# Interface mutations in a nanobody designed against a DinB family protein

## The starting interface

The starting design is a nanobody (VHH) modelled against two helices, and their adjoining loops, of a DinB family protein from Flavobacteriia. All structures and binding effects described here are computed rather than measured.

Target sequence: MNQQEFARRLKEQILQLQKEVENAFYFMEAEELNMKPSEKSWSILQCIEHLNLTNAYYVKAVNRAIAKNTYPDASTESYKMGTWGKFMTEAMRPKGGNIRWKMKTFQKLRPLNEVNPKARLVEHVVFEKFNEDMSALLAALEDAPKAPWKKVKIKTLLGGMLKLRLGDAIAFVIAHSQRHVEQAMKVKRAMHG

Starting nanobody, numbered sequentially rather than by an antibody scheme: QVQLVESGGGLVQAGGSLRLSCTASGRTDSVRFMAWFRQAPGKERDRVSAIDLNKGWTWYHDSVKGRFTISRDNAKNTVYLQMNSLKPEDTAVYYCAARYIGYSDPSGPSLYWGQGTQVTVSS

Computed backbone of the complex, before any changes:
Amino acid sequence: MNQQEFARRLKEQILQLQKEVENAFYFMEAEELNMKPSEKSWSILQCIEHLNLTNAYYVKAVNRAIAKNTYPDASTESYKMGTWGKFMTEAMRPKGGNIRWKMKTFQKLRPLNEVNPKARLVEHVVFEKFNEDMSALLAALEDAPKAPWKKVKIKTLLGGMLKLRLGDAIAFVIAHSQRHVEQAMKVKRAMHG
Amino acid sequence: QVQLVESGGGLVQAGGSLRLSCTASGRTDSVRFMAWFRQAPGKERDRVSAIDLNKGWTWYHDSVKGRFTISRDNAKNTVYLQMNSLKPEDTAVYYCAARYIGYSDPSGPSLYWGQGTQVTVSS
């Protein structure tokens, strides 16, 4: 699969994710959206705000990497995810509505952008930022195939000097976003029953 | 502040049609998402249809797919619900709702409801 076709598939996943968030959460009341299932668990808005904190970094890193690394014919190059990038991506991705790997597995590698567990969040601010970051990632994917995805690396927020190939990093960001949207869906389902 | 005004409800025979309108006023430039809900006596309020005003994405409850169509006129800040092949089980109060997104003032609610309009479908 070439980089252009891989980018198209990633864009489809982002669009589906935006649609899922809108359909699931946009007509819930602020009190429901801020309800924590327990003292140690995130509310729906805290799940989305965690994505806002992490995705802002990745959007900037992806755009910077593309801008610095464009060359002719990159978009037609074949791409296959690296073994580590594929492992990290699939570890984050929910499977059948289940979150397989707990955040404790990555706790030592976790970024400093944790959501304040006591914060009450303003839903329209959180939703707008999520949509802005997802739309910025869509826009970045228009130009991303112009960079050599195998050679360009993105530093992750998992701590240390962990880096992923450009294409793997984008796939990881999407899988991480799917994970926390599914976590938010579980919170919603628990309210109803 | 956003105000929502529904119109177009009424009494109709089974198999008939109605068109509901919902017009938003006030700070409408940040209204992102609008929906129709309905509530029958003794039942919870259910979402019937929704539309993303910027992207044009629509959603329909399975019970109304193929019979109801949501549409928009952004110039008039209005959404419509065309209801065809109406059944007695469609009888309810229909509410318009709007999600106001993308302003920096956190002080007010961002989910708004209309007062509702009665739809009655007789057999």

Target Phe27 lies among binder Phe33, Ala35, Phe37, Ala97 and Leu111. In CDR2, Trp57 and Trp59 rest along the target helix spanning Leu15 to Asn23. In CDR3, Arg99 hydrogen-bonds to the backbone of target Tyr26 and Met28 and forms a salt bridge with Glu123, while binder Ile101 and Ser110 meet target His124.

## CDR3 and the helix bearing target His124

With S110K, predicted binding is greatly reduced. Binder Ser110 hydrogen-bonds to target Glu123 and His124, whereas the lysine variant cannot be placed reliably. Although lysine could in principle pair with the glutamate, it is probably too long for this site.

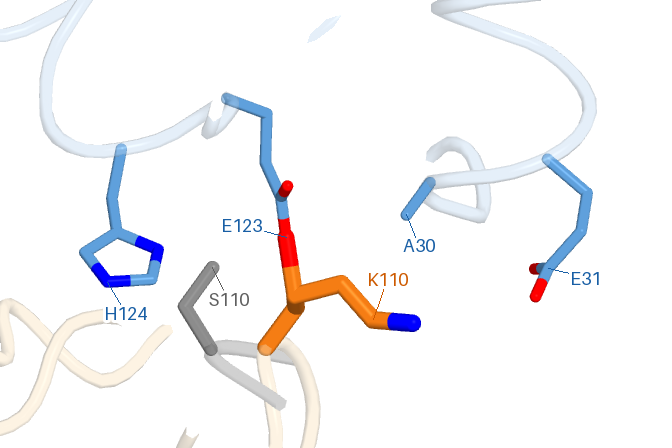
S110K near target Glu123 and His124, with the old side chain in gray, the new one in orange and target residues in blue. These views use one predicted model apiece and draw its polar contacts as dashes; the text goes by what most predictions agree on, which may be fewer bonds.

I101G is strongly disfavored by the calculation. Binder Ile101 lies against target His124, Phe127 and Glu128, and with glycine no dependable binding mode emerges. Lost nonpolar contact and added flexibility may be more than this version of the loop can absorb.

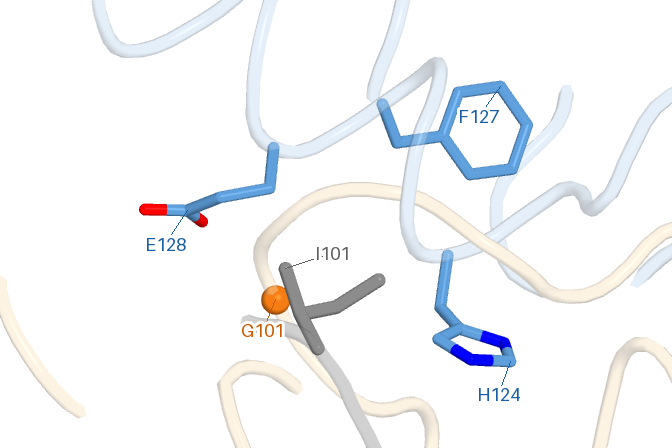
I101G laid onto the earlier pose, beside target His124, Phe127 and Glu128.

For Y103I+S110H, predicted binding is reduced. Binder residue 103 only grazes the target before and after, and His110 retains hydrogen bonds to target Glu123 and His124. However, binder Asp105 loses its backbone hydrogen bond to target His124, and binder Leu111 leaves target Glu29. The bulkier histidine may displace the loop, although the two mutations are not separated.

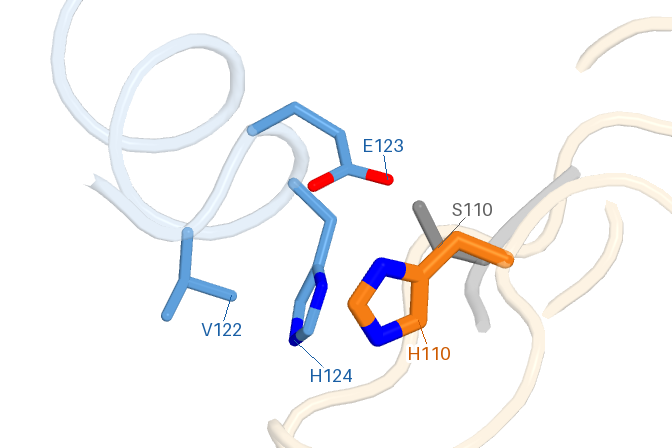
S110H with target Val122, Glu123 and His124.

The calculation strongly disfavors D52A+Y103D. Binder Asp52 sits near the like-charged target Glu22, so its removal might seem helpful, yet the variant yields no credible complex. Replacing binder Tyr103, which brushes target His124 and Val125, may bring an unwelcome negative charge toward an acidic helix, but either mutation could be responsible.

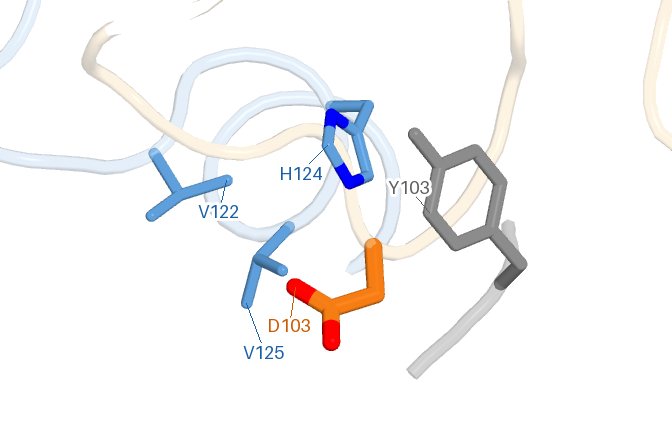
Y103D laid onto the earlier pose, near target Val122, His124 and Val125.

R99I+D105Q is computed to be highly unfavorable. The nanobody adopts a different pose, with its Ile99 against target Leu158 and its Gln105 skimming target Trp42, Thr105 and Arg110. Isoleucine cannot reproduce the hydrogen bonds or salt bridge of binder Arg99, a plausible cause, though the backbone bond from binder Asp105 also disappears.

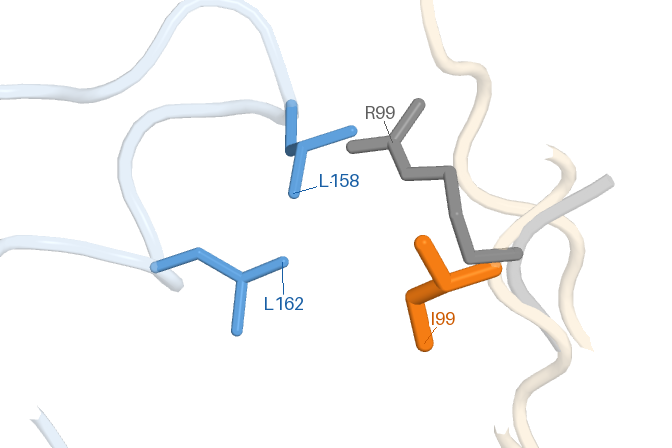
R99I near target Leu158 and Leu162, with the old binder laid onto the new pose.

S110N sharply reduces predicted binding. Asparagine is polar, but no reliable pose shows it taking over serine's bonds to target Glu123 and His124. Together with the lysine and histidine variants, this suggests a site suited to a small hydroxyl group. The starting design remains the baseline.

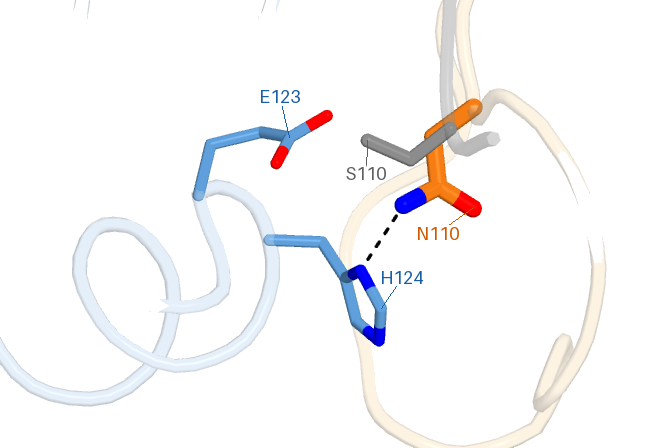
S110N with target Glu123 and His124.

## CDR3 and CDR1 at the target's aromatic residues

With Y100I+Y103R, predicted binding is improved, and this variant becomes the baseline. Binder residue 100 stays in marginal contact with target His124, while Arg103 has no persistent partner where the tyrosine brushed the target. These contacts do not explain the gain.

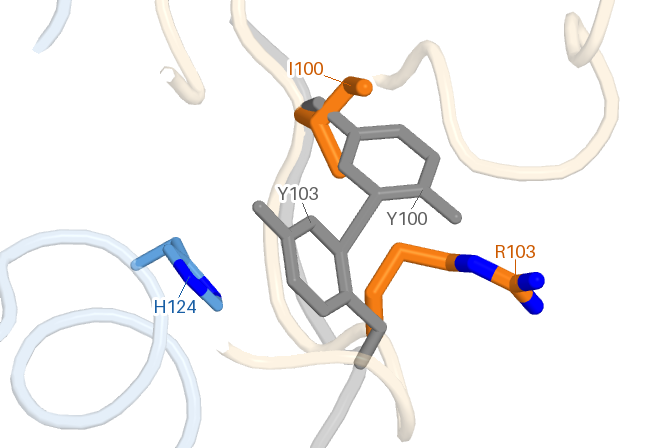
Y100I+Y103R with target His124.

A98S+I101G leaves predicted binding essentially unchanged and is not retained. Binder residue 98 only grazes target Phe27 in either form. Gly101 gives up the isoleucine's packing, keeping just a faint contact with target His124. The contrast with I101G alone suggests that the cost of glycine depends on the surrounding loop, here carrying Ser98, Ile100 and Arg103.

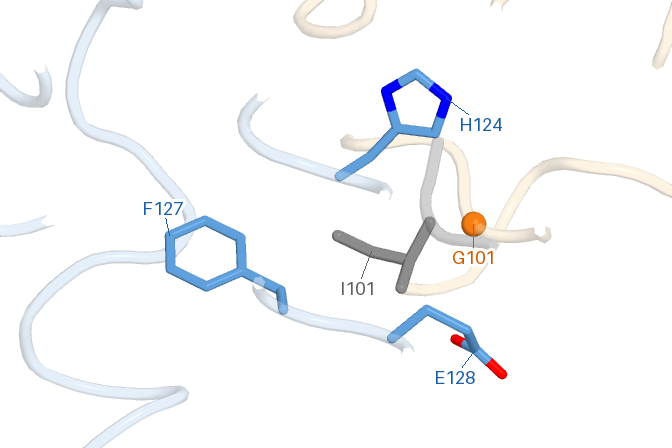
I101G with target His124, Phe127 and Glu128.

F33N+D105T is strongly disfavored by the calculation. In the baseline, binder Phe33 rests on target Glu22, Tyr26 and Phe27, and binder Asp105 only skims target His124. The variant has no trustworthy placement. A polar amide may be poorly accommodated beside the aromatic rings, although the threonine could also contribute.

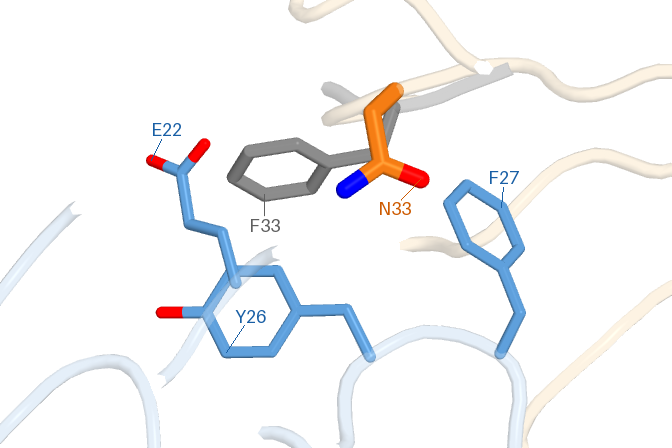
F33N laid onto the earlier pose, beside target Glu22, Tyr26 and Phe27.

I101L is computed to be favorable and joins the baseline. Leucine keeps the contacts with target His124, Phe127 and Glu128 and also reaches Tyr26. Binder Arg103 now settles against target Val125 and Glu128. Moving the branch point one carbon outward apparently fits this aromatic surface better.

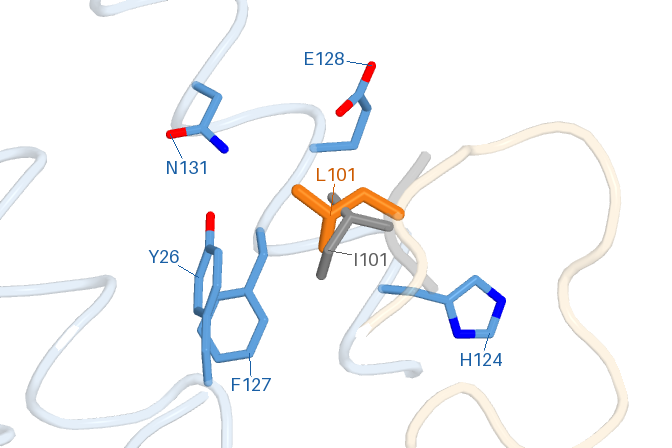
I101L among target Tyr26, His124, Phe127 and Glu128.

## The middle of CDR3

Predicted binding is about the same with D105E, which is not carried forward. The binder residue exchanges a backbone hydrogen bond to target His124 for packing against it, a seemingly even trade that preserves the charge.

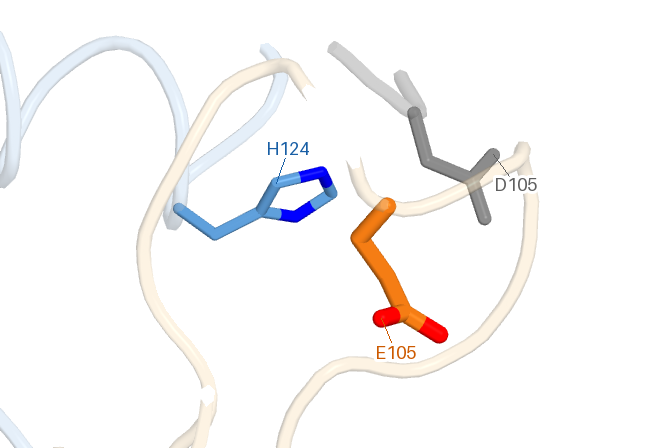
D105E with target His124.

G102Y+S107K is disfavored by the calculation. Binder Gly102 forms a main-chain hydrogen bond with the backbone of target His124, whereas Tyr102 makes only glancing contact. Binder Lys107 loses the serine's slight contact with the same histidine. A bulky ring may hinder the close backbone approach, but its effect is not isolated.

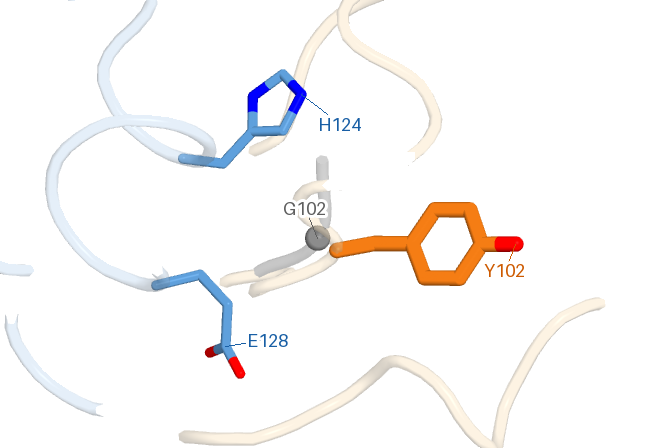
G102Y with target His124 and Glu128.

## Contacts across the three CDRs

K55Y+G102S has little effect on predicted binding, and the baseline stands. Binder Tyr55 lies against target Leu15 and Gln18, where lysine only brushes Gln18 and Ser135. Binder Ser102, however, loses the backbone bond to target His124, so a gain and a loss may cancel.

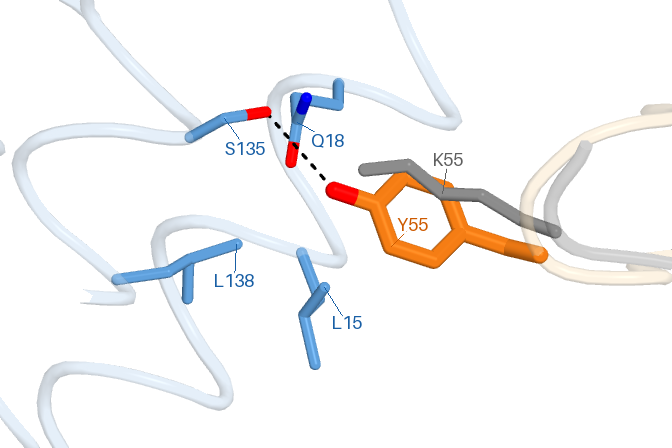
K55Y with target Leu15, Gln18, Ser135 and Leu138.

S104D+D105E is computed to be roughly neutral and is not adopted. Binder residue 104 has no lasting target contact in either form. Glu105 again trades a hydrogen bond for packing against target His124, while the backbone of binder Pro106 gains a bond to that histidine.

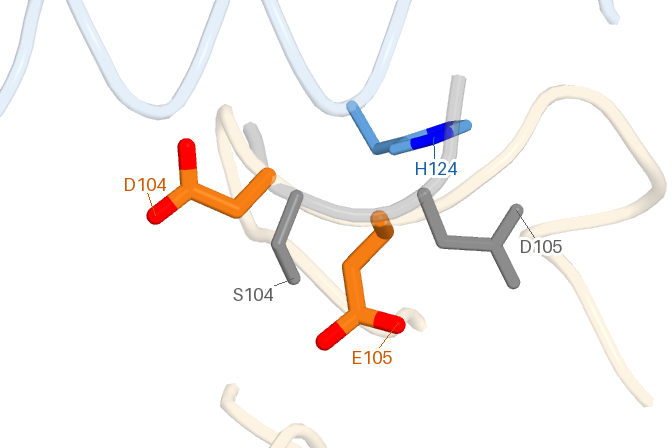
S104D+D105E with target His124.

F33A+W59F is favored by the calculation and is carried forward. Binder Ala33 keeps contact with target Phe27 but releases Glu22 and Tyr26. Binder Phe59 spans target Lys19, Glu22 and Asn23, where tryptophan meets only Asn23. Binder Arg47 and Pro106 gain hydrogen bonds to target Asn23 and His124, respectively, while binder Trp57 loses target Leu15 and Glu22, and binder Leu101 loses target Glu128. The smaller side chains may let the surfaces seat better, though neither mutation can be credited alone.

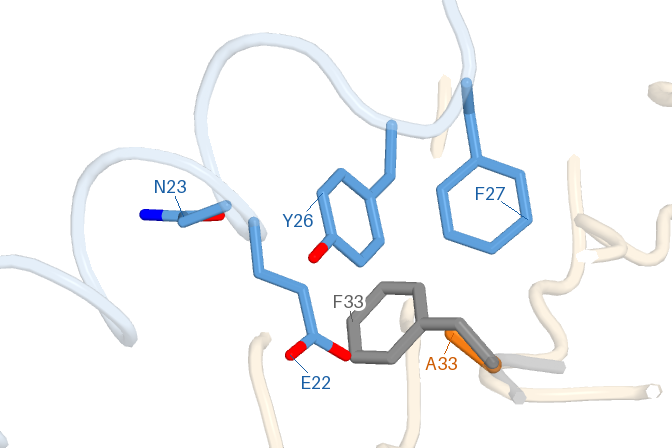
F33A with target Glu22, Asn23, Tyr26 and Phe27.

## The whole interface

The best design carries F33A+W59F+Y100I+I101L+Y103R, and its predicted binding is greatly improved over the start, with a confidently modelled interface.

Final sequence: QVQLVESGGGLVQAGGSLRLSCTASGRTDSVRAMAWFRQAPGKERDRVSAIDLNKGWTFYHDSVKGRFTISRDNAKNTVYLQMNSLKPEDTAVYYCAARILGRSDPSGPSLYWGQGTQVTVSS

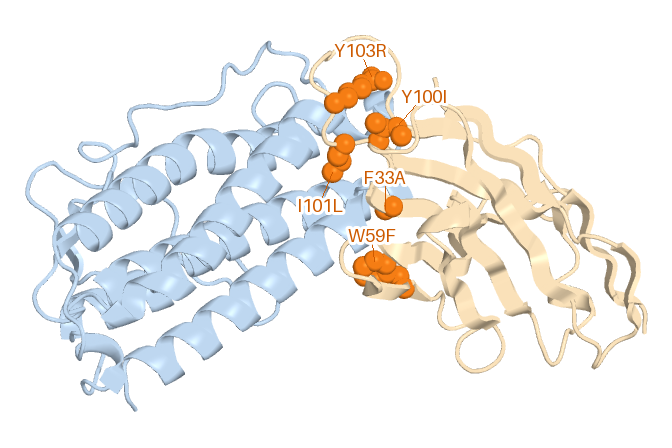
The final complex, with the target in pale blue, the binder in pale orange and side chains that differ from the start as orange spheres.

The predictions favor a nonpolar cradle for target Phe27, formed by binder Phe37, Leu111 and alanines 33, 35, 50 and 97. Aromatic binder residues at 57 and 59 cover the target helix from Gln18 to Asn23, and leucine at 101 bridges target Tyr26, His124 and Phe127. Polar anchors surround this core: binder Arg99 and Ser110 engage target Glu123, binder Arg47 bonds to target Asn23, and binder Trp113 to target Glu29.

The calculations argue against enlarging binder Ser110 and, depending on the neighboring sequence, against glycine at 101. On the weaker evidence of paired mutations, they also discourage replacing Arg99 or introducing asparagine at 33, tyrosine at 102 or aspartate at 103. Acidic side chains at binder positions 104 and 105 are tolerated, with no predicted gain from the substitutions tried.